The target was an ImmA/IrrE family metallo-endopeptidase from a Gammaproteobacteria bacterium.

Target sequence: MKELCLELLLVAAQYAEYTPPDHCPQISLAPAVEIRRYVCPGRQCPTVGLYIYDRDRLLIQKGRRLSDIRTRSVIVHELVHFLQDVAGESSDRSCDATLLRERVAFWTQEHYLRSNGIDARLEHNMAYYSCGKAAR

Starting binder sequence: NEWEFELEIDKDDDINEKLNDIIIGAMNFLFGSQDLEEELEDPIEIDPDKLSGEPQEVTRTYDGLTFKVKVKKDDDGDKPEIEIEVEEN

In silico complex, binder last:
């Protein structure tokens, strides 16, 4: 687990243009209900991976194979959020800042997938979005 | 929670293909890491021949999000304009 995380961290850092730290968050396999508690409490959402800022943890949905390139791409995406956290870029919770962080993570994931022979369109679909209304 | 998006697309684009891509992109933004490329279960279908300056409204719910979509022609009557409101249930 540590070796895989460090390997994927270097990939994420290269694409997203960060200086990687010498450590990774703790990667854990979690049931979907646990992931949903963080992302969409009381609802059903299809989220399969999540970096948790305050706990230095990265959750991947239980039952997924870590040898699968698509699963590894989810880890790459969430490791971008870890890199953003380490760089001090996660404190701004505005819609614009959240959108920018997600675009970087999806762009990185897309390039990882393409470098492994999987054509993906993750970030380009977000080019249409601008923040109009904030929650609350 | 509520989000609002406004988009304008080329008149030669397939409006239904673009709408479905846009909804998938919104779910990517709101839910983060998901499985790759999902087809929508009940995709929105707009008749492009019936577009006018008066908006057509369609509502769909996907994965606990309600999408209220308004589609019309722009002020020049040339291009489709799309407004999407997204609300968490």
């Amino acid at each position: 687990m540590k070796e895989l995380c460090l390997e994927l961290l270097l990939v994420a850092a290269q694409y997203a243009e960060y200086t990687p730290p010498d450590h990774c968050p703790q990667i854990s396999l979690a049931p979907a209900v646990e992931i949903r508690r963080y992302v969409c409490p009381g609802r059903q959402c299809p989220t399969v991976g999540l970096y948790i800022y305050d706990r230095d943890r990265l959750l991947i949905q239980k039952g997924r194979r870590l040898s699968d390139i698509r699963t590894r791409s989810v880890i790459v995406h969430e490791l971008v959020h870890f890199l953003q956290d380490v760089a001090g870029e996660s404190s701004d919770r505005s819609c614009d800042a959240t959108l920018l962080r997600e675009r970087v993570a999806f762009w990185t994931q897309e390039h990882y997938l393409r470098s492994n022979g999987i054509d993906a369109r993750l970030e380009h679909n977000m080019a249409y979005y601008s923040c109009g209304k904030a929650a609350r | 929670n509520e989000w609002e998006f406004e988009l304008e697309i080329d008149k030669d684009d397939d409006i239904n293909e673009k709408l479905n891509d846009i909804i998938i992109g919104a779910m990517n933004f709101l839910f983060g890491s998901q499985d790759l490329e999902e087809e929508l279960e009940d995709p929105i279908e707009i008749d492009p021949d019936k577009l006018s300056g008066e908006p057509q409204e369609v509502t769909r719910t996907y994965d606990g999000l309600t999408f209220k979509v308004k589609v019309k022609k722009d002020d020049d009557g040339d291009k489709p304009e799309i407004e999407i409101e997204v609300e968490e249930n």

All structures and outcomes described here came from a structure prediction model, and real binding may differ.

## Round 1: Positions 6, 18 and 88

Against the target, the variant carrying Glu6→Asp, Lys18→Tyr and Glu88→Gly was predicted to perform worse than the current lead, the starting design. The mutations lay in the binder's first strand, first helix and fourth strand, respectively. Neither design could be placed reliably on the target, so contacts offered no explanation.

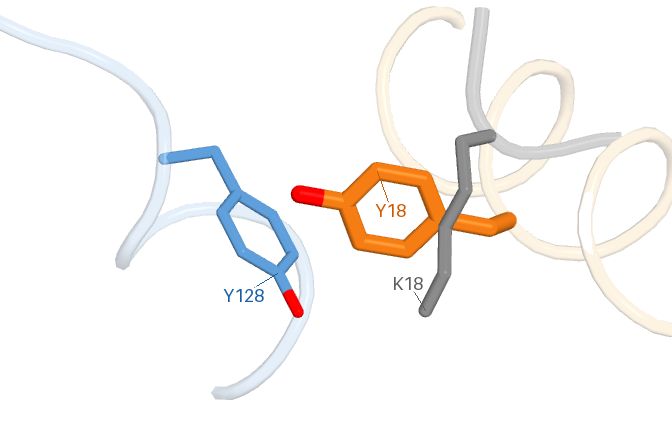
Binder mutation Lys18→Tyr with target Tyr128, showing the old side chain in gray, the new one in orange and the target in blue. The close-ups each come from a single predicted structure, whose polar contacts are dashed; a bond that most other predictions lack is treated as absent in the text.

## Round 2: Positions 29, 35 and 37

For Phe29→Met in the first helix, with Asp35→Gly and Glu37→Phe in the following loop, the model expected binding to fall. The variant gave up a helical aromatic ring and two acidic loop side chains, and its position on the target remained uncertain.

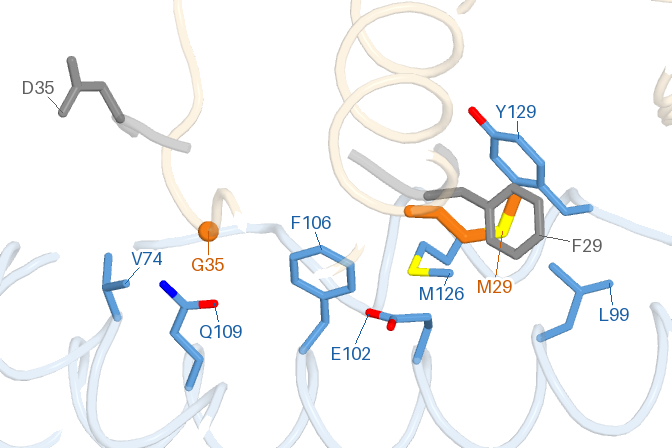
Binder mutations Phe29→Met and Asp35→Gly, with target residues including Leu99, Phe106, Met126 and Tyr129.

## Round 3: Positions 33 and 35

Given the loop mutations Ser33→Asn and Asp35→Val, the binder was predicted to bind the target less well. An amide replaced a hydroxyl and a branched hydrocarbon replaced a carboxylate, but no dependable interface emerged in which to interpret them.

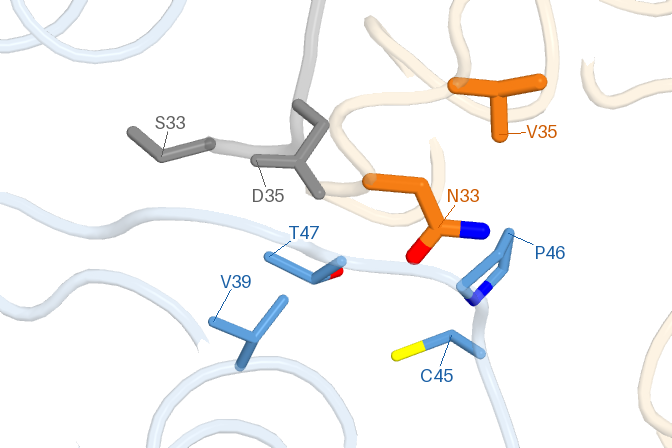
Binder mutations Ser33→Asn and Asp35→Val, with target Val39, Cys45, Pro46 and Thr47.

## Round 4: Positions 29 and 32

The Phe29→Val, Gly32→Val variant was predicted to perform worse than the current lead. Valine generally suits helices poorly and restricts a loop more than glycine does, which could have mattered at positions 29 and 32, respectively. The binding mode was again unresolved.

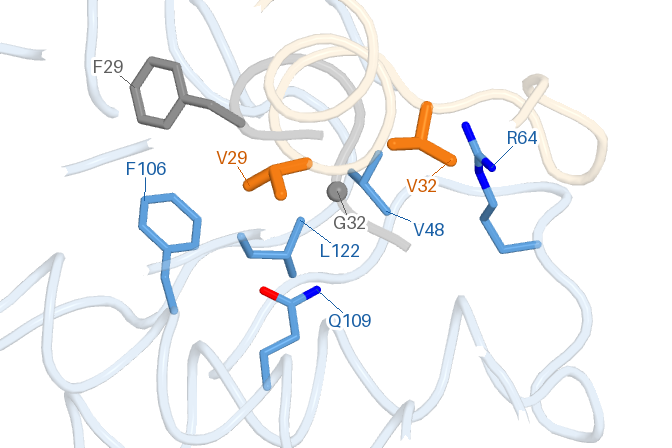
Binder mutations Phe29→Val and Gly32→Val, with target Val48, Arg64, Phe106, Gln109 and Leu122.

## Round 5: Positions 22, 26, 34 and 44

With Ile22→Glu and Ala26→Ile in the first helix, and Gln34→Gly and Ile44→Phe in loop positions, the model expected binding to weaken. The helix acquired both charge and bulk, but without a credible complex the decline could not be traced to any residue.

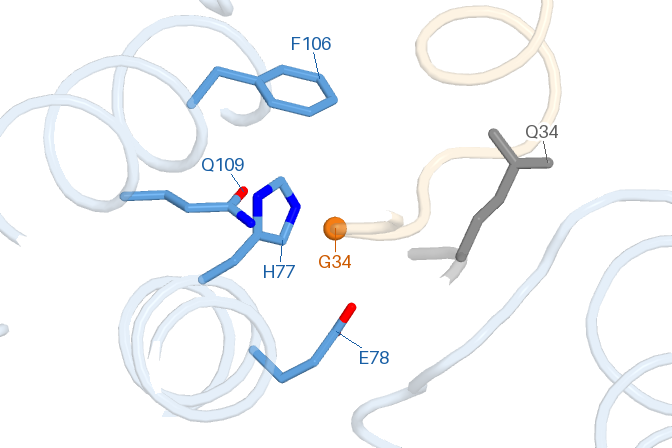
Binder mutation Gln34→Gly, with target His77, Glu78, Phe106 and Gln109.

## Round 6: Positions 5, 31 and 88

A binder given Phe5→Tyr, Phe31→Leu and Glu88→Asp was predicted to bind worse. These fairly conservative changes to the first strand, first helix and fourth strand left the docking as uncertain as before. The starting design remained the current lead.

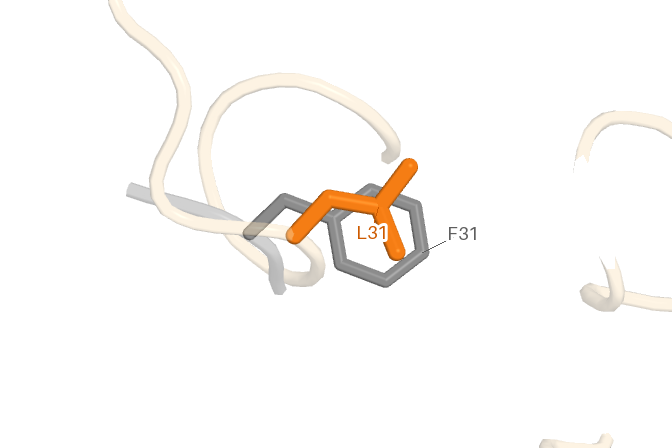
Binder mutation Phe31→Leu, with no target residue near enough to be drawn.

## Round 7: Positions 21, 26, 31 and 88

The variant combining Asp21→Glu, Ala26→Gly, Phe31→Tyr and Glu88→Trp was predicted to perform far better than the current lead, and all four mutations were carried forward. A well-defined complex now appeared.

Along the binder's first helix, Glu21 formed a salt bridge with target Arg121, and the backbone of Gly26 hydrogen-bonded to target Tyr129. Binder Tyr31 lay against target Cys40, Cys45 and Pro46, hydrogen-bonding to Arg43 through its side chain and to Thr47 through its backbone. From the fourth strand, binder Trp88 also rested on target Arg43. Tyrosine plausibly suited this target loop by offering a ring for its nonpolar groups and a hydroxyl for its arginine, although no mutation was tested alone.

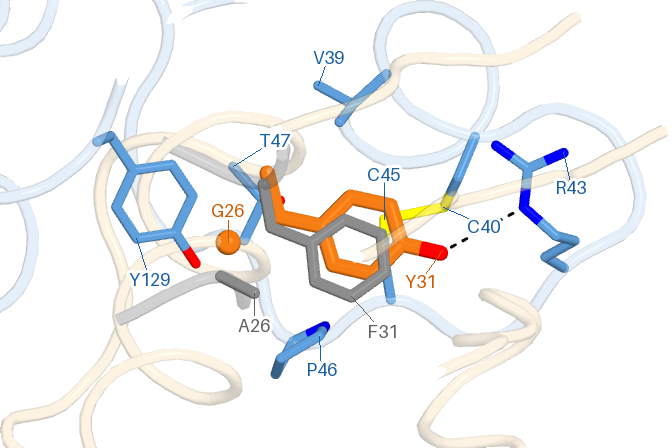
Binder mutations Phe31→Tyr and Ala26→Gly, with target residues including Cys40, Arg43, Cys45, Pro46, Thr47 and Tyr129.

## Round 8: Positions 4, 5, 21 and 24

For Glu4→Tyr, Phe5→Met, Glu21→Asn and Ile24→Thr, the model expected binding to fall. In the binder's first strand, Tyr4 leaned on target Lys133 but lacked the earlier main-chain hydrogen bond with Gly132, while Met5 still met target Tyr129. In the helix, neutral Asn21 exchanged the salt bridge to target Arg121 for contact with Asn125, and Thr24 lost isoleucine's marginal touch on that asparagine. The new packing apparently did not repay the lost polar interactions.

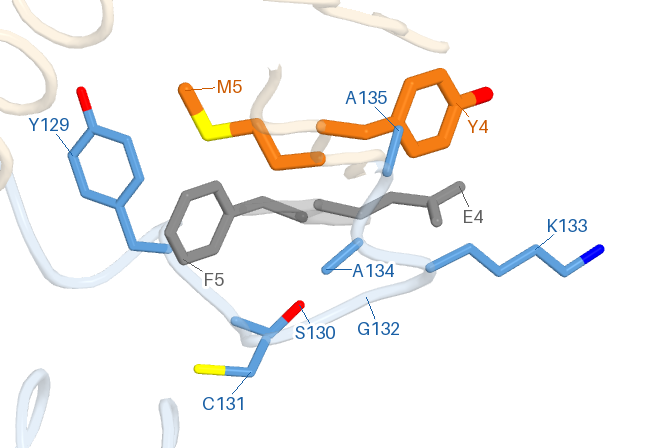
Binder mutations Glu4→Tyr and Phe5→Met, with target residues Tyr129 through Ala135.

## Round 9: Positions 3, 29 and 31

Given Trp3→Phe, Phe29→Ile and Tyr31→Phe, the binder was predicted to bind far worse, and it no longer docked reliably. In the current lead, Trp3 of the first strand had covered target Ser94 and Cys95, and helical Phe29 had nestled against target Thr98, Leu99, Glu102 and Met126. Both became smaller, while position 31 lost the hydroxyl that had engaged target Arg43. Any of these losses could have contributed.

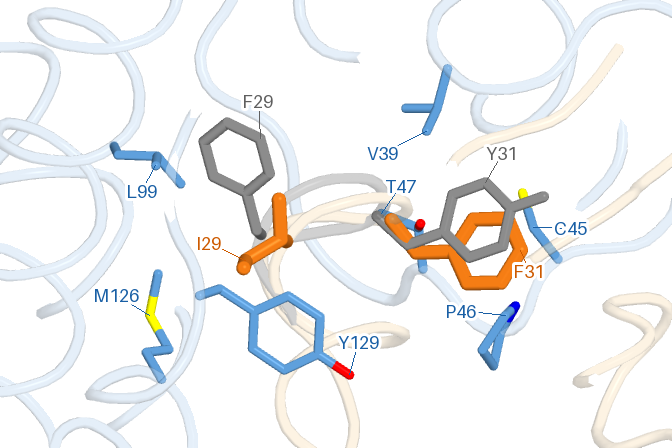
Binder mutations Tyr31→Phe and Phe29→Ile, with target residues including Cys45, Pro46, Leu99, Met126 and Tyr129.

## Round 10: Positions 5, 28 and 31

Against the target, the Phe5→Leu, Asn28→Tyr, Tyr31→Val variant was predicted to perform far worse than the current lead. Its placement became uncertain. The binder lost the ring at position 5 that had met target Tyr129, and gained a much larger one where helical Asn28 had touched target Phe106. Valine at position 31 could supply neither tyrosine's broad face nor its hydroxyl, a possible cause among the three.

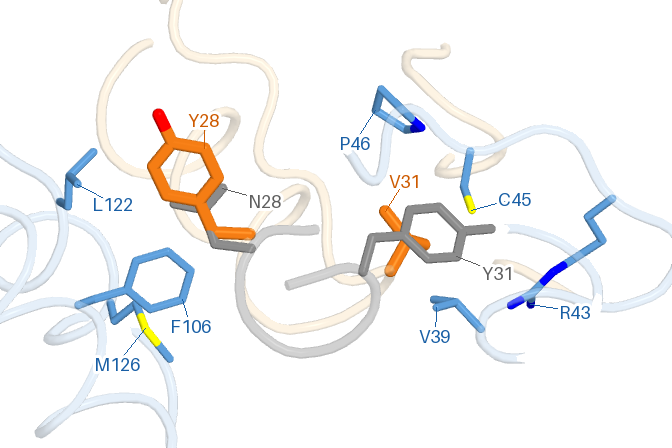
Binder mutations Tyr31→Val and Asn28→Tyr, with target residues including Arg43, Pro46, Phe106, Leu122 and Met126.

## Round 11: Positions 34 and 35

For Gln34→Gly and Asp35→Pro, the model expected binding to fall sharply, and it found no convincing complex. In the binder's loop, Gln34 had rested on target Pro46 and Asp35 had paired with target Arg64. Glycine has no side chain to pack and proline has no charge, so neither could stand in for its predecessor.

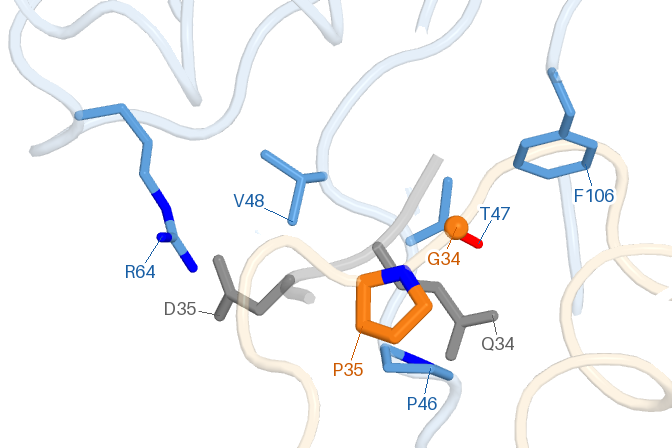
Binder mutations Gln34→Gly and Asp35→Pro, with target Pro46, Thr47, Val48, Arg64 and Phe106.

## Round 12: Positions 21, 34, 35 and 58

When Gln34→Gly and Asp35→Pro were combined with Glu21→Asp and Val58→Ile, the binder was predicted to bind worse than the current lead. This time the complex stayed defined. Binder Gly34 only grazed target Val48, Pro35 lost the salt bridge to target Arg64, and neighboring Ser33 traded its main-chain bond with target Val48 for a hydrogen bond to the Gly49 backbone.

Binder Asp21 still reached target Arg121 and also touched Asn125, while position 58, in the second strand, had no lasting target contact before or after. The loop again seemed the likely liability, though the contacts did not clearly explain the milder penalty.

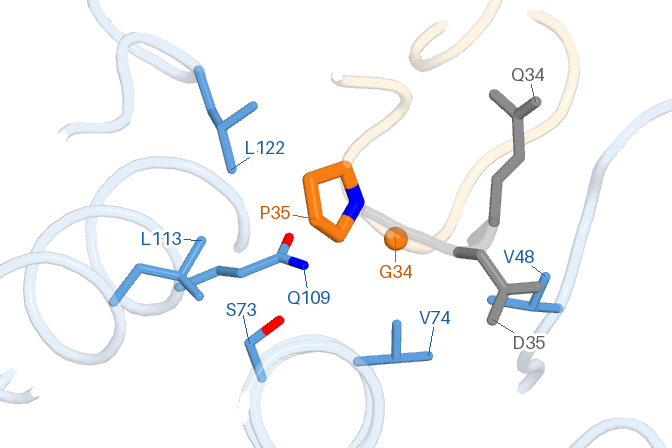
Binder mutations Asp35→Pro and Gln34→Gly, with target residues including Val48, Val74, Leu113 and Leu122.

## Round 13: Positions 3 and 88

The Trp3→Tyr, Trp88→Arg variant was predicted to perform worse than the current lead. In the binder's first strand, Tyr3 kept contact with target Cys95 but not Ser94. In the fourth, Arg88 hydrogen-bonded to the backbone of target Val39 instead of packing on Arg43. An indole can lie comfortably along an arginine, whereas another positive charge may have been less welcome, but the two mutations could not be separated.

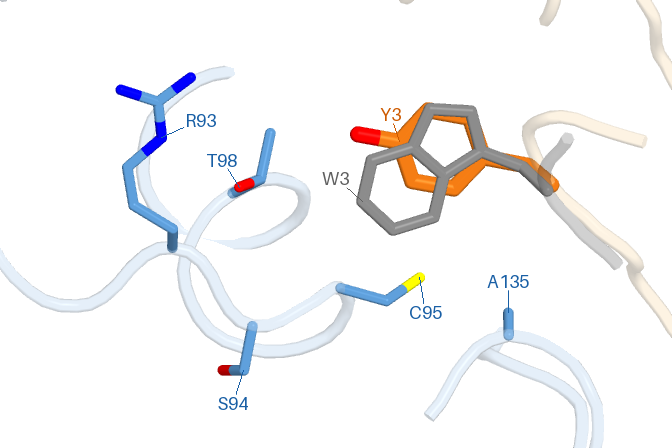
Binder mutation Trp3→Tyr, with target Arg93, Ser94, Cys95, Thr98 and Ala135.

## Round 14: Positions 21, 29, 34 and 64

With Glu21→Met, Phe29→Ser, Gln34→Met and Gly64→Ser, the model expected a steep drop in binding and could no longer place the binder with confidence. The helix lost both its charged partner for target Arg121 and the ring that had met target Leu99 and Met126. The loop mutations altered the residue on target Pro46 and a glycine that had just brushed target Arg43. The helical losses seemed chemically the more severe, since small, polar serine is a poor match for a largely hydrophobic patch.

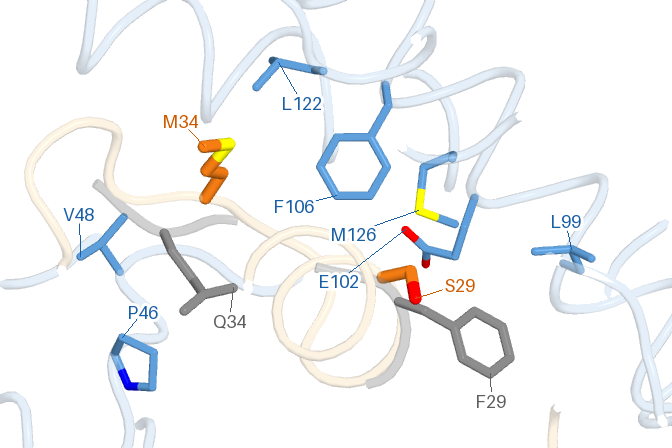
Binder mutations Phe29→Ser and Gln34→Met, with target residues including Pro46, Leu99, Glu102 and Met126.

## Round 15: Positions 5, 28 and 30

Given Phe5→Trp, Asn28→Leu and Leu30→His, the binder was predicted to bind far better, and this variant became the current lead. The larger ring of Trp5, in the first strand, extended from target Tyr129 to Ser130 and Gly132. In the helix, Leu28 added target Leu122 and Met126 to asparagine's contact with Phe106, matching a hydrophobic side chain to a hydrophobic surface. Binder His30 hydrogen-bonded to target Tyr129, where leucine had merely skimmed Val39.

Nearby contacts shifted as well: binder Ile22 and Gly26 lost their backbone hydrogen bonds to target Tyr129, and Ile22 now packed on Tyr128. Broader packing and the new hydrogen bond plausibly shared the credit.

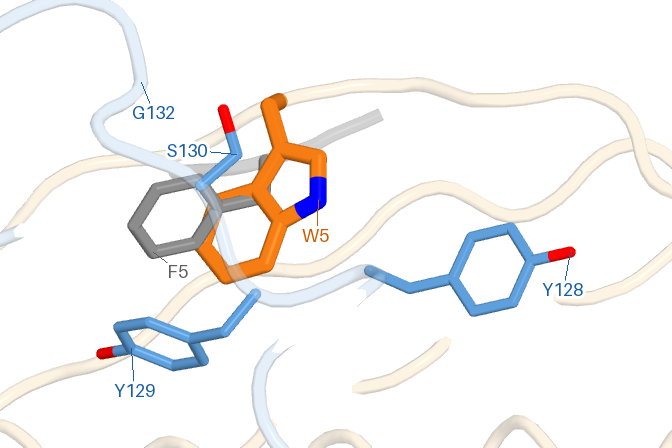
Binder mutation Phe5→Trp, with target Tyr128, Tyr129, Ser130 and Gly132.

## Round 16: Positions 3 and 85

Against the target, the Trp3→Arg, Glu85→Leu variant was predicted to perform better than the current lead, and both mutations were retained. Binder Arg3 kept tryptophan's contacts with target Cys95 and Cys131 but lost that with Tyr129. Position 85, in the fourth strand, made no persistent target contact in either form. Elsewhere, binder Leu36 gained packing on target Leu122, and Glu4 lost a main-chain hydrogen bond with target Lys133. These contacts did not readily explain the gain.

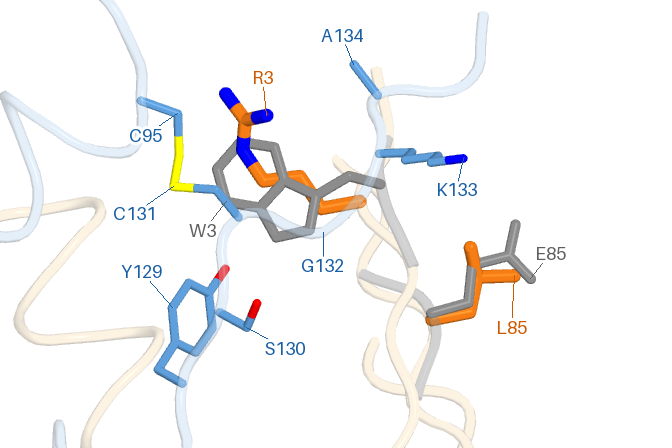
Binder mutations Trp3→Arg and Glu85→Leu, with target residues including Cys95, Tyr129 and Cys131.

## Round 17: Positions 21 and 28

For the helix mutations Glu21→Asp and Leu28→Trp, the model expected binding to fall sharply. Binder Asp21 lost the salt bridge to target Arg121 and only grazed His124 and Asn125. Binder Trp28 kept target Phe106 and Leu122 but exchanged Met126 for Asn125. Because aspartate had reached the arginine in round 12, its shortness alone was an insufficient explanation, and the bulky indole may have displaced the helix. A new salt bridge between binder Glu37 and target Arg70 did not compensate.

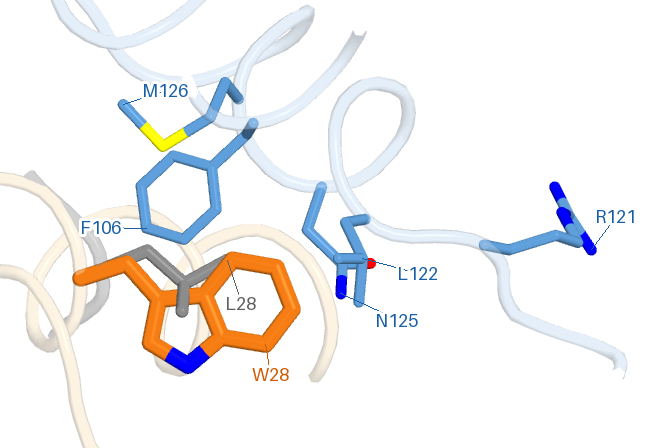
Binder mutation Leu28→Trp, with target Phe106, Arg121, Leu122, Asn125 and Met126.

## Round 18: Positions 22, 28 and 31

A binder given Ile22→Arg, Leu28→Ile and Tyr31→Ala was predicted to bind far worse, and it had no reliable position on the target. All three helical residues had made contact: Ile22 with target Tyr128, Leu28 with the patch around target Phe106, and Tyr31 with the target loop around Pro46. The mutations introduced a charge, moved a branch toward the backbone and removed a ring. Every variant that replaced Tyr31 had lost its defined complex, which suggested an anchoring role, although other mutations always accompanied the change.

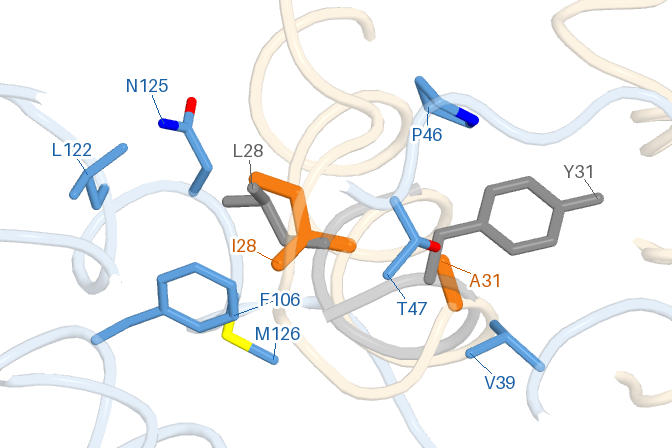
Binder mutations Tyr31→Ala and Leu28→Ile, with target residues including Pro46, Thr47, Phe106, Leu122 and Met126.

## What the predictions favored

The best design came from round 16 and was predicted to bind far better than the start, through a confidently modelled interface. It carried Trp3→Arg, Phe5→Trp, Asp21→Glu, Ala26→Gly, Asn28→Leu, Leu30→His, Phe31→Tyr, Glu85→Leu and Glu88→Trp.

Final binder sequence: NEREWELEIDKDDDINEKLNEIIIGGMLFHYGSQDLEEELEDPIEIDPDKLSGEPQEVTRTYDGLTFKVKVKKDDDGDKPEIEILVEWN

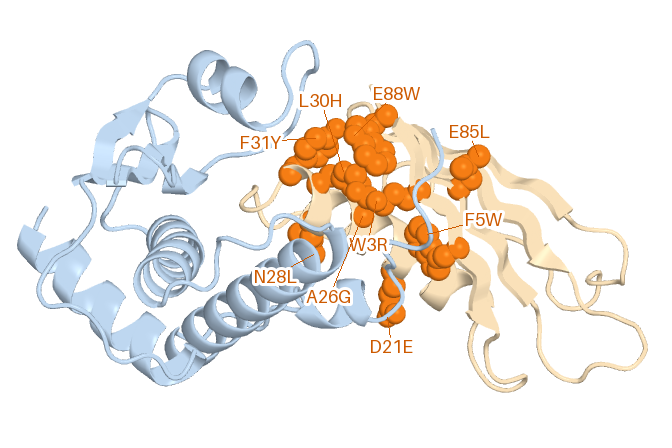
The final complex, with the target in pale blue, the binder in pale orange and side chains that differ from the start as orange spheres.

The predictions favored a first helix with a hydrophobic core of contacts. Binder position 28 suited leucine, against target Phe106, Leu122 and Met126, and position 29 suited phenylalanine, against target Cys95, Thr98, Leu99, Met126 and Tyr129. Beside them, the favored residues could hydrogen-bond: histidine at 30 for target Tyr129, and tyrosine at 31 for the target loop containing Arg43 and Pro46.

The target's Tyr128 to Ser130 stretch was best met by a large aromatic side chain, binder Trp5, with Leu7, Lys18 and Ile22 also packing on Tyr128. Acidic residues at binder positions 21 and 35 paired with target Arg121 and Arg64. In the binder's loop, Ser33 hydrogen-bonded to target Val48 and Glu78, Gln34 rested on Pro46, and Leu36 covered Leu113 and Leu122. Position 3 did not need a ring, as arginine also packed on the target's cysteines.

The predictions disfavored variants that replaced binder Phe29 or Tyr31, placed a bulky aromatic at 28, neutralized position 21, or put glycine and proline at 34 and 35. Since mutations were always made in groups, these preferences remained inferences from combinations.